The surface that this binder covers runs across helices, strands and loops of a bacterial type II toxin-antitoxin system toxin of the RelE/ParE family. The binder, a 76-residue miniprotein, meets it mainly with its second and third helices.

Target sequence: MRIFKTKDFDKDASGNGVPDNALVEAARRAEAGLLDAELGKFLIKQRIARTRSGRSRGFRAIAVFRKNDLAVFVHLFGKNEKSSLSPAEEGTFREAAKIIAALPQDKIAALVAAGEWIEVEQ

Starting binder: MTKKEKAIKFLKDLEEKLEELMKTGKPEDVDPSNALYNPLLKQLYDQYLNTKKENYKLLKTIIRLILAIIKASDDN

Folding the sequences together gives this model.
Amino acid sequence: MRIFKTKDFDKDASGNGVPDNALVEAARRAEAGLLDAELGKFLIKQRIARTRSGRSRGFRAIAVFRKNDLAVFVHLFGKNEKSSLSPAEEGTFREAAKIIAALPQDKIAALVAAGEWIEVEQ
Amino acid sequence: MTKKEKAIKFLKDLEEKLEELMKTGKPEDVDPSNALYNPLLKQLYDQYLNTKKENYKLLKTIIRLILAIIKASDDN
């Protein structure tokens, strides 16, 4: 399974001290069928493990997820932000997730080459 | 304009207006004409009309996500 983060997610993750290995762990739980919330066929909300013991709250993230294929982290819920999507927001993210899950490899490569997506090394 | 170009123009305008809303608290009108034929773009327009301060960052995220996807698409 390939793991990506969007440029916007990367900026937020870096600013909040969320390392790539925490994203890998969250994606591996999802691949094993351990989903914190299933928001749609290709859309999940997943808890991100704390970066330091006892010092920071855990984070929650929205990801596009297709088992045995890809995970794309698209939104990090920050401190003092809501931690859920409204029905309208879920609907919009679900439609985007369907498009993303259907992207051919050359379009994914184009997103990475353009710097819009960053592949997470495992 | 192609449908791809219409979508990009609409999404860029929507992103700009949302960023200004985030700075000033004052919503500006967005022309929906390039969004009406695409249900996803219409959903984003409707969300902009109804958005609240707590939702601005999330709405900006989805607008930028969709814009990036459309820009990477070929028209063939």
């Amino acid at each position: 399974m390939r793991i990506f983060k969007t440029k916007d997610f990367d900026k937020d993750a870096s600013g909040n001290g969320v390392p790539d290995n925490a994203l890998v762990e969250a994606a591996r739980r999802a691949e094993a069928g351990l989903l914190d919330a299933e928001l749609g066929k290709f859309l999940i909300k997943q808890r991100i493990a704390r970066t330091r013991s006892g010092r920071s709250r855990g984070f929650r993230a929205i990801a596009v997820f297709r088992k045995n294929d890809l995970a794309v982290f698209v939104h990090l819920f920050g401190k003092n932000e809501k931690s859920s999507l409204s029905p309208a927001e879920e609907g919009t993210f679900r439609e985007a997730a369907k498009i993303i899950a259907a992207l051919p490899q050359d379009k994914i490569a184009a997103l990475v080459a353009a710097g819009e997506w960053i592949e997470v090394e495992q | 304009m192609t449908k791809k170009e219409k979508a990009i123009k609409f999404l860029k305008d929507l992103e700009e207006k949302l960023e200004e809303l985030m700075k000033t608290g004052k919503p500006e009108d967005v022309d929906p004409s390039n969004a009406l034929y695409n249900p996803l773009l219409k959903q984003l327009y409707d969300q902009y009309l109804n958005t609240k301060k707590e939702n601005y960052k999330l709405l900006k995220t989805i607008i930028r996500l969709i814009l990036a996807i459309i820009k990477a698409s070929d028209d063939n």

Every structure and outcome here is computed, and none has been confirmed by experiment. Mutations are always in the binder. Each step modifies the running best, initially the starting binder, and only improvements are carried forward.

## Step 1: positions 40 and 62

Problem. Do glutamate in place of Leu40 and threonine in place of Ile62 compromise predicted binding?

Solution. Yes, severely. On helix 2, Leu40 rests against target Thr92 and Glu95; glutamate keeps only Glu95, a like charge. On helix 3, threonine retains target Thr92 but loses Phe93. Charge repulsion, lost aromatic contact or both could be responsible.

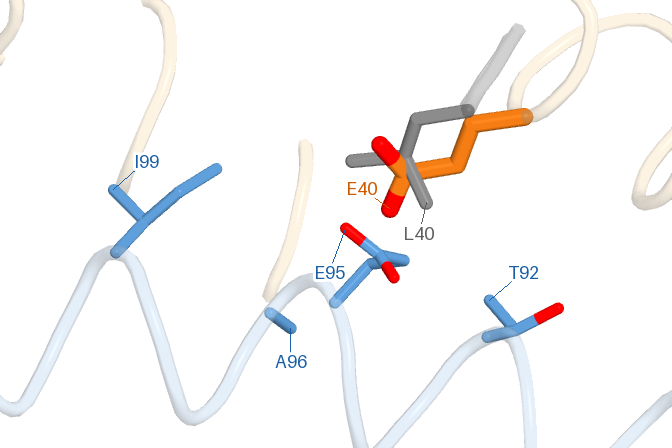
Glutamate in place of Leu40 near target Thr92 and Glu95, with the old side chain gray, the new one orange and target residues blue. Throughout, dashed lines are the polar contacts of just the one model drawn; the discussion ignores those that don't recur across predictions.

## Step 2: positions 44 and 68

Problem. Would phenylalanine in place of Leu44, with isoleucine in place of Ala68, outcompete the running best?

Solution. No, it is predicted to lose badly. Phenylalanine on helix 2 gives up leucine's contact with target Thr92, and position 68 on helix 3 shifts from target Glu116 to Leu111. Binder Leu40 and Asn55 also lose their partners, suggesting that added bulk at either site unseats the helices.

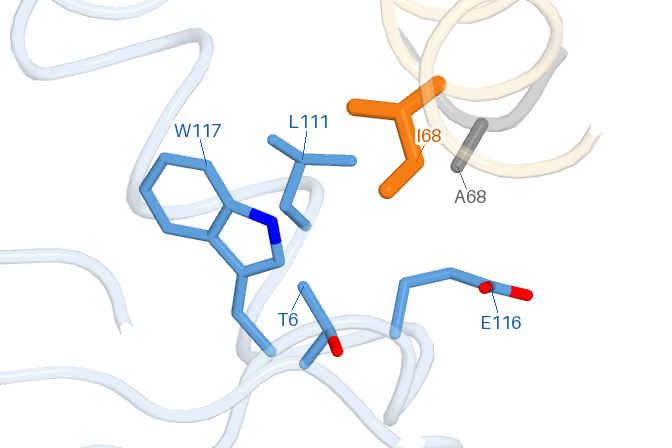
Isoleucine in place of Ala68, with target Leu111 and Glu116.

## Step 3: positions 43 and 55

Problem. Are leucine in place of Gln43 and phenylalanine in place of Asn55 likely to hurt the interaction?

Solution. Yes, the predicted damage is large. Gln43 on helix 2 only grazes the target, while Asn55 on helix 3 hydrogen-bonds to target Lys82, a bond phenylalanine cannot make. The variant cannot be placed reliably on the target, so contacts cannot settle the cause.

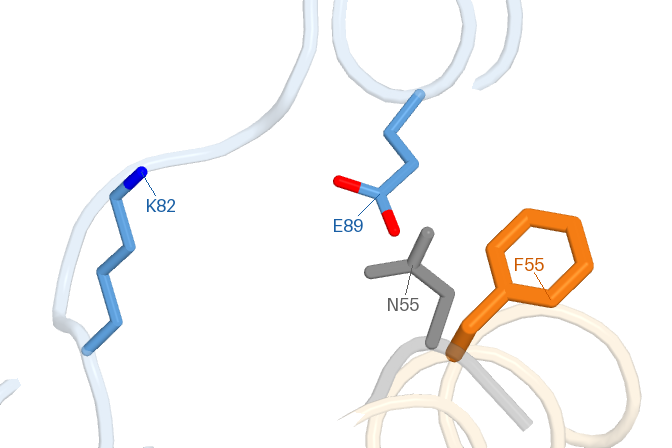
Phenylalanine in place of Asn55, with target Lys82 and Glu89.

## Step 4: position 64

Problem. Is lysine in place of Arg64 a mutation I would regret ordering?

Solution. Probably, as predicted binding gets worse. Lysine keeps this helix 3 site's salt bridge to target Asp8 and avoids arginine's close approach to the positive target Lys7. Binder Leu40 loses its contacts, but the local changes do not explain the decline.

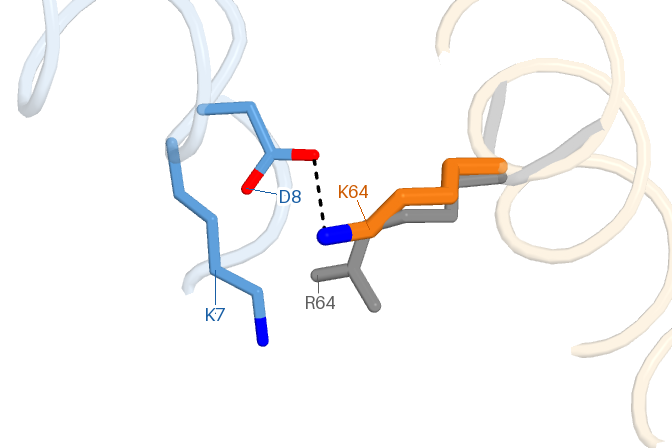
Lysine in place of Arg64, with target Lys7 and Asp8.

## Step 5: position 72

Problem. Does serine in place of Ala72 compromise predicted binding?

Solution. Yes, it does. Both residues touch target Leu111 from the end of helix 3, but a hydroxyl probably suits that hydrophobic neighbour less well than a methyl group. Binder Asn55 also loses its bond to target Lys82.

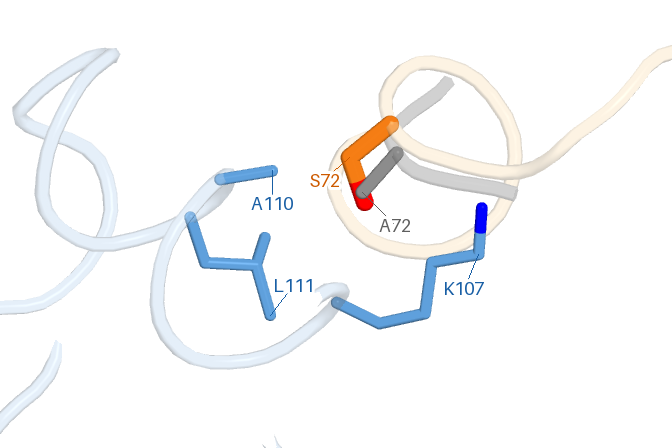
Serine in place of Ala72, with target Lys107 and Leu111.

## Step 6: position 73

Problem. Would threonine in place of Ser73 outcompete the running best?

Solution. Plausibly not; they are predicted to be evenly matched. In the loop after helix 3, threonine turns a glancing contact with target Lys107 into a firmer one, apparently too peripheral to matter.

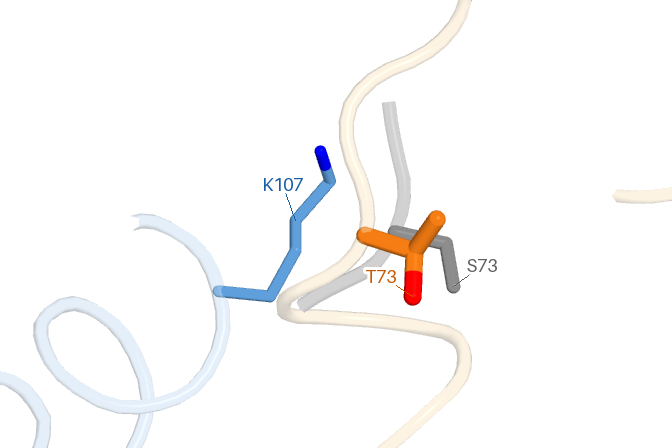
Threonine in place of Ser73, with target Lys107.

## Step 7: positions 44 and 66

Problem. Are aspartate in place of Leu44 and leucine in place of Ile66 likely to hurt the interaction?

Solution. Yes, the prediction is far worse, with no dependable binding arrangement. Ile66 on helix 3 only brushes target Thr92 and Ala96. Aspartate puts a charged, poor helix former where leucine meets target Thr92, making it a plausible but unproven cause.

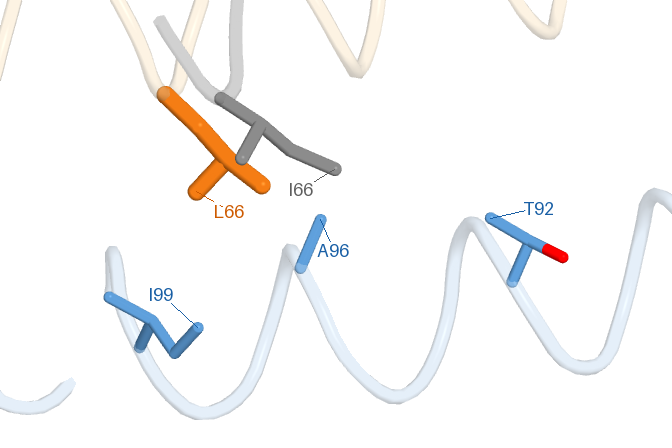
Leucine in place of Ile66, with target Thr92, Ala96 and Ile99.

## Step 8: positions 69 and 73

Problem. Would I regret ordering alanine in place of both Ile69 and Ser73?

Solution. Probably, since predicted binding weakens. Ile69 on helix 3 nestles against target Ile99 and Ile100, which alanine hardly reaches. Position 73 trades a faint contact with target Lys107 for one with Leu103. Lost hydrophobic packing seems the likelier cause, though it is not isolated.

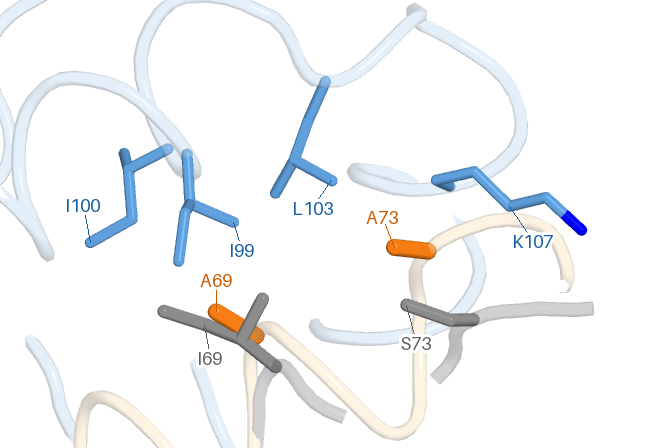
Alanine in place of Ile69 and Ser73, with target Ile99, Ile100, Leu103 and Lys107.

## Step 9: position 69

Problem. Does glutamate in place of Ile69 compromise predicted binding?

Solution. Yes, it does. Glutamate still reaches target Ile99 and Ile100 and adds Leu103, but holding a charge against hydrophobic side chains is probably costly. Together with step 8, this suggests that the site needs both size and nonpolar character.

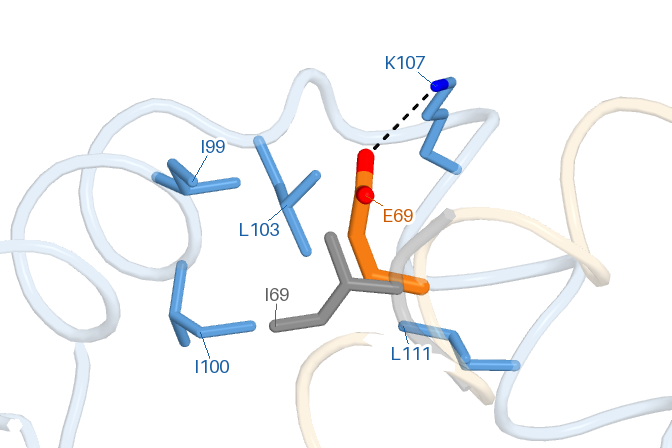
Glutamate in place of Ile69, with target Ile99, Ile100 and Leu103.

## Step 10: positions 47 and 55

Problem. Would histidine in place of Gln47, with leucine in place of Asn55, outcompete the running best?

Solution. No, it is expected to lose by a wide margin. Histidine on helix 2 preserves glutamine's hydrogen bonds to target Thr92 and the Ala88 backbone. Leucine forfeits the bond to target Lys82 and only skims Glu89. As in step 3, a hydrophobic residue at 55 is suspect, but it is not tested alone.

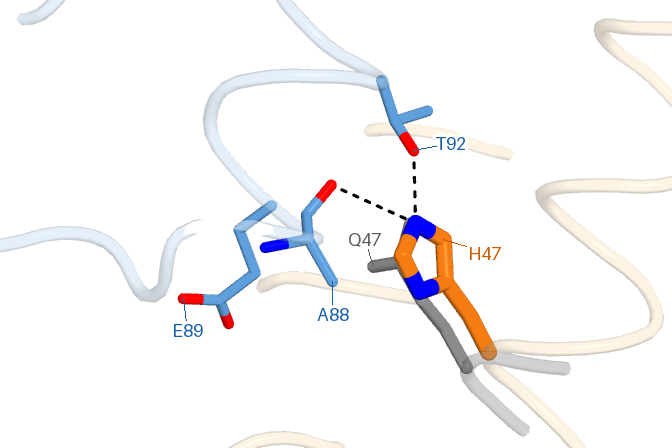
Histidine in place of Gln47, with target Ala88, Glu89 and Thr92.

## Step 11: positions 57 and 58

Problem. Are arginine in place of Lys57 and threonine in place of Leu58 likely to hurt the interaction?

Solution. No, they are predicted to help, and both enter the running best. On helix 3, arginine keeps the salt bridges to target Asp12 and Glu81 and trades contact with His75 for a hydrogen bond to the Leu76 backbone. Threonine gives up target Leu85 and Phe93 but touches Lys82 and hydrogen-bonds to His75. The new polar bonds may help, although Lys57 makes the same backbone bond in several losing variants, and neither mutation can be credited alone.

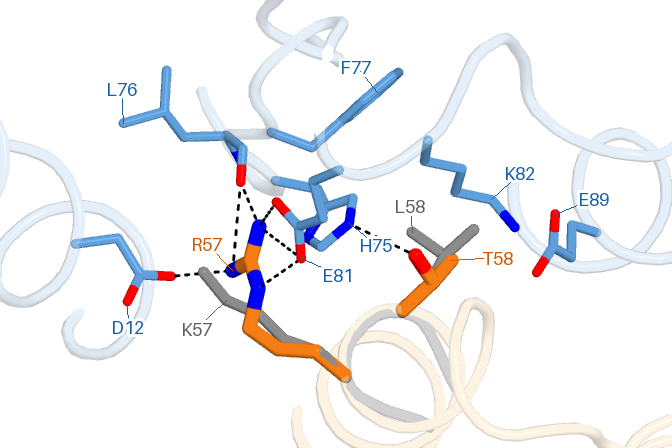
Arginine in place of Lys57 and threonine in place of Leu58, with target Asp12, His75, Leu76 and Glu81.

## Step 12: position 74

Problem. Is asparagine in place of Asp74 something I would regret ordering?

Solution. Not really; predicted binding is about unchanged. The terminal loop's salt bridge to target Lys107 becomes a hydrogen bond, so the charge appears dispensable.

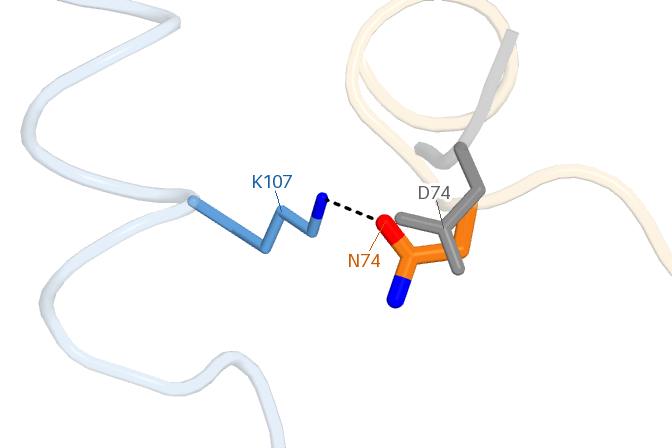
Asparagine in place of Asp74, with target Lys107.

## Step 13: positions 57 and 58

Problem. Do histidine in place of Arg57 and asparagine in place of Thr58 compromise predicted binding?

Solution. No, they roughly match the running best. Histidine replaces the salt bridges to target Asp12 and Glu81 with hydrogen bonds and drops the Leu76 bond. Asparagine keeps the bond to target His75 and adds others to Glu89 and the Ser84 backbone. One polar network seems able to substitute for another.

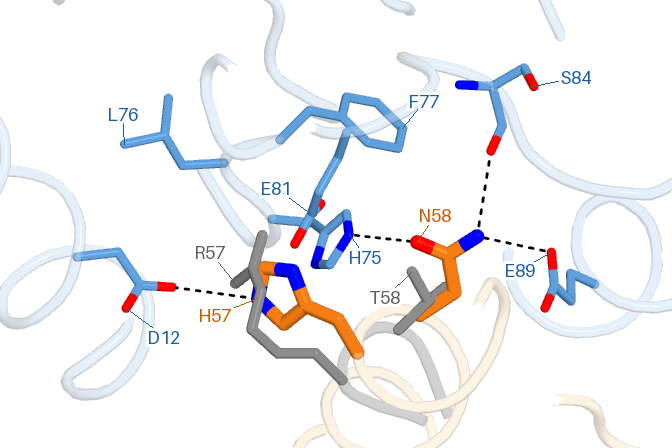
Histidine in place of Arg57 and asparagine in place of Thr58, with target Asp12, His75, Glu81, Ser84 and Glu89.

## Step 14: position 62

Problem. Would glutamine in place of Ile62 outcompete the running best?

Solution. Yes, it is predicted to, and it is carried forward. Glutamine still lies against target Thr92 and Phe93, and its amide adds a hydrogen bond to the Glu89 backbone. Binder Thr58 gains contact with target Phe93, while binder Leu40 and Gln47 lose some of their hold. Reach combined with a polar tip probably explains the gain; the shorter threonine in step 1 misses Phe93.

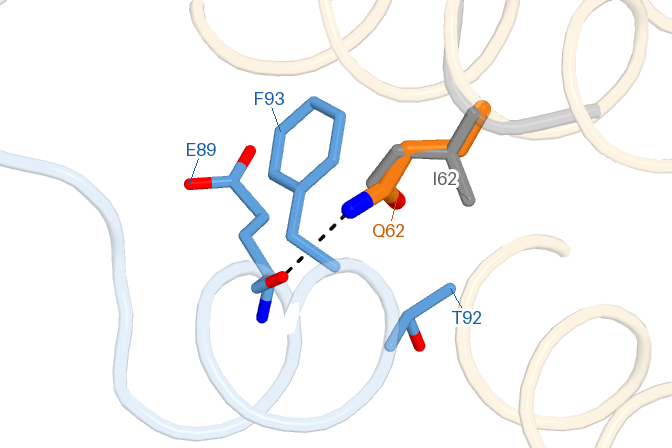
Glutamine in place of Ile62, with target Glu89, Thr92 and Phe93.

## Step 15: positions 55 and 58

Problem. Are histidine in place of Asn55 and isoleucine in place of Thr58 likely to hurt the interaction?

Solution. No, the predicted interaction stays about the same. Histidine hydrogen-bonds to target Glu89 instead of Lys82. Isoleucine loses the bond to target His75 but adds hydrophobic contact with Phe77 and Leu85, which may compensate.

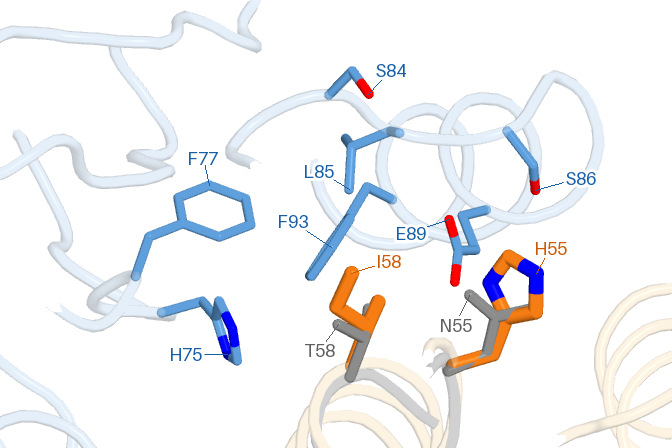
Histidine in place of Asn55 and isoleucine in place of Thr58, with target His75, Phe77, Leu85 and Glu89.

## Step 16: positions 58 and 64

Problem. Would I regret ordering proline in place of Thr58 with lysine in place of Arg64?

Solution. Not really; predicted binding holds about level. Proline, perhaps tolerated because it sits early in helix 3, leaves target His75 and Phe93 but touches Leu85 and Glu89. Lysine again bridges to target Asp8. The contacts do not reveal why it costs something in step 4 while this pair does not.

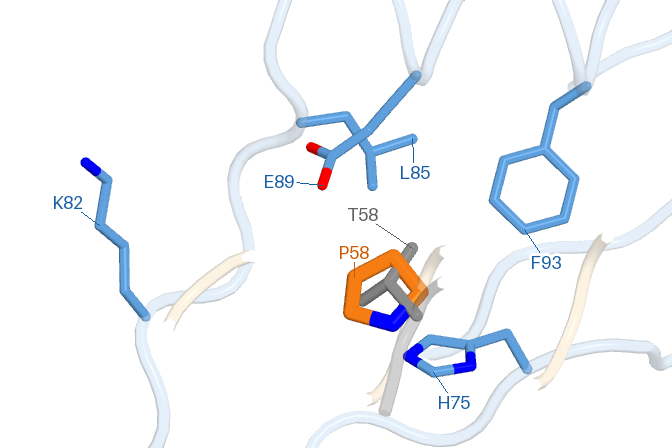
Proline in place of Thr58, with target His75, Leu85, Glu89 and Phe93.

## Step 17: position 72

Problem. Does isoleucine in place of Ala72 compromise predicted binding?

Solution. No, it about matches the running best. Isoleucine keeps target Leu111 and adds Ala110 and Lys107, including a backbone hydrogen bond with the latter. Considering serine in step 5, nonpolar character seems to matter more here than size.

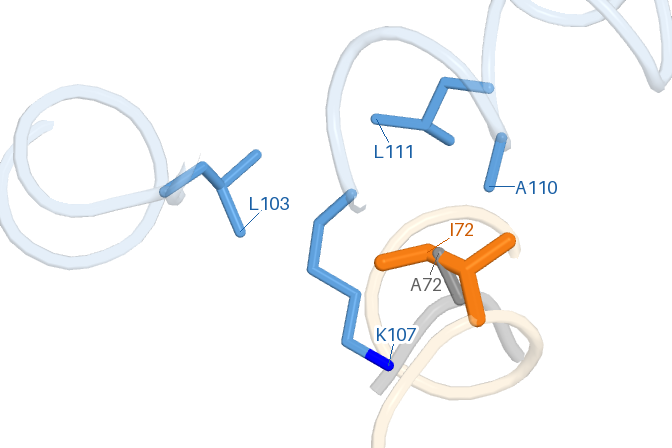
Isoleucine in place of Ala72, with target Lys107, Ala110 and Leu111.

## The overall best

The best design comes from step 14 and carries Arg57, Thr58 and Gln62. Its interface is confidently modelled, and its predicted binding is far better than that of the starting binder.

Final binder: MTKKEKAIKFLKDLEEKLEELMKTGKPEDVDPSNALYNPLLKQLYDQYLNTKKENYRTLKTQIRLILAIIKASDDN

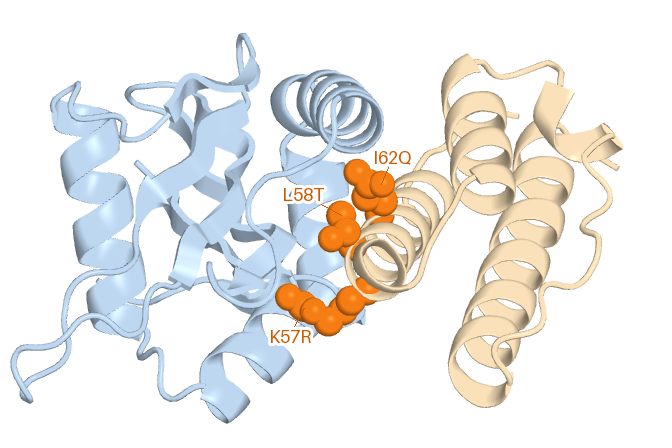
The final complex, with the target pale blue, the binder pale orange and side chains that differ from the start as orange spheres.

## What this target wants

The predictions favor a third helix that is polar near its start and hydrophobic toward its end. Binder position 55 seems to need a hydrogen-bonding side chain for target Lys82 or Glu89. Position 57 suits arginine, or histidine alongside Asn58, facing target Asp12 and Glu81. Position 58 accepts varied residues in the pairs tried, and glutamine at 62 combines contact with target Phe93 and a backbone bond. Arginine is the safer partner at 64 for target Asp8. Binder Thr61 and Leu65, never mutated, meet target His75 and the Val74, Phe93 and Ile100 patch respectively.

Farther along, the predictions favor a sizeable hydrophobic residue at 69 against target Ile100 and a nonpolar one at 72 against Leu111, while loop positions 73 and 74 tolerate conservative changes. On helix 2, they favor keeping Leu40, Leu44 and Gln47 against target Thr92.

They argue against glutamate at 69 and serine at 72. On evidence from paired mutations only, they also discourage acidic residues at 40 or 44, added bulk at 44 or 68, hydrophobic residues at 55, and shorter side chains at 62 or 69.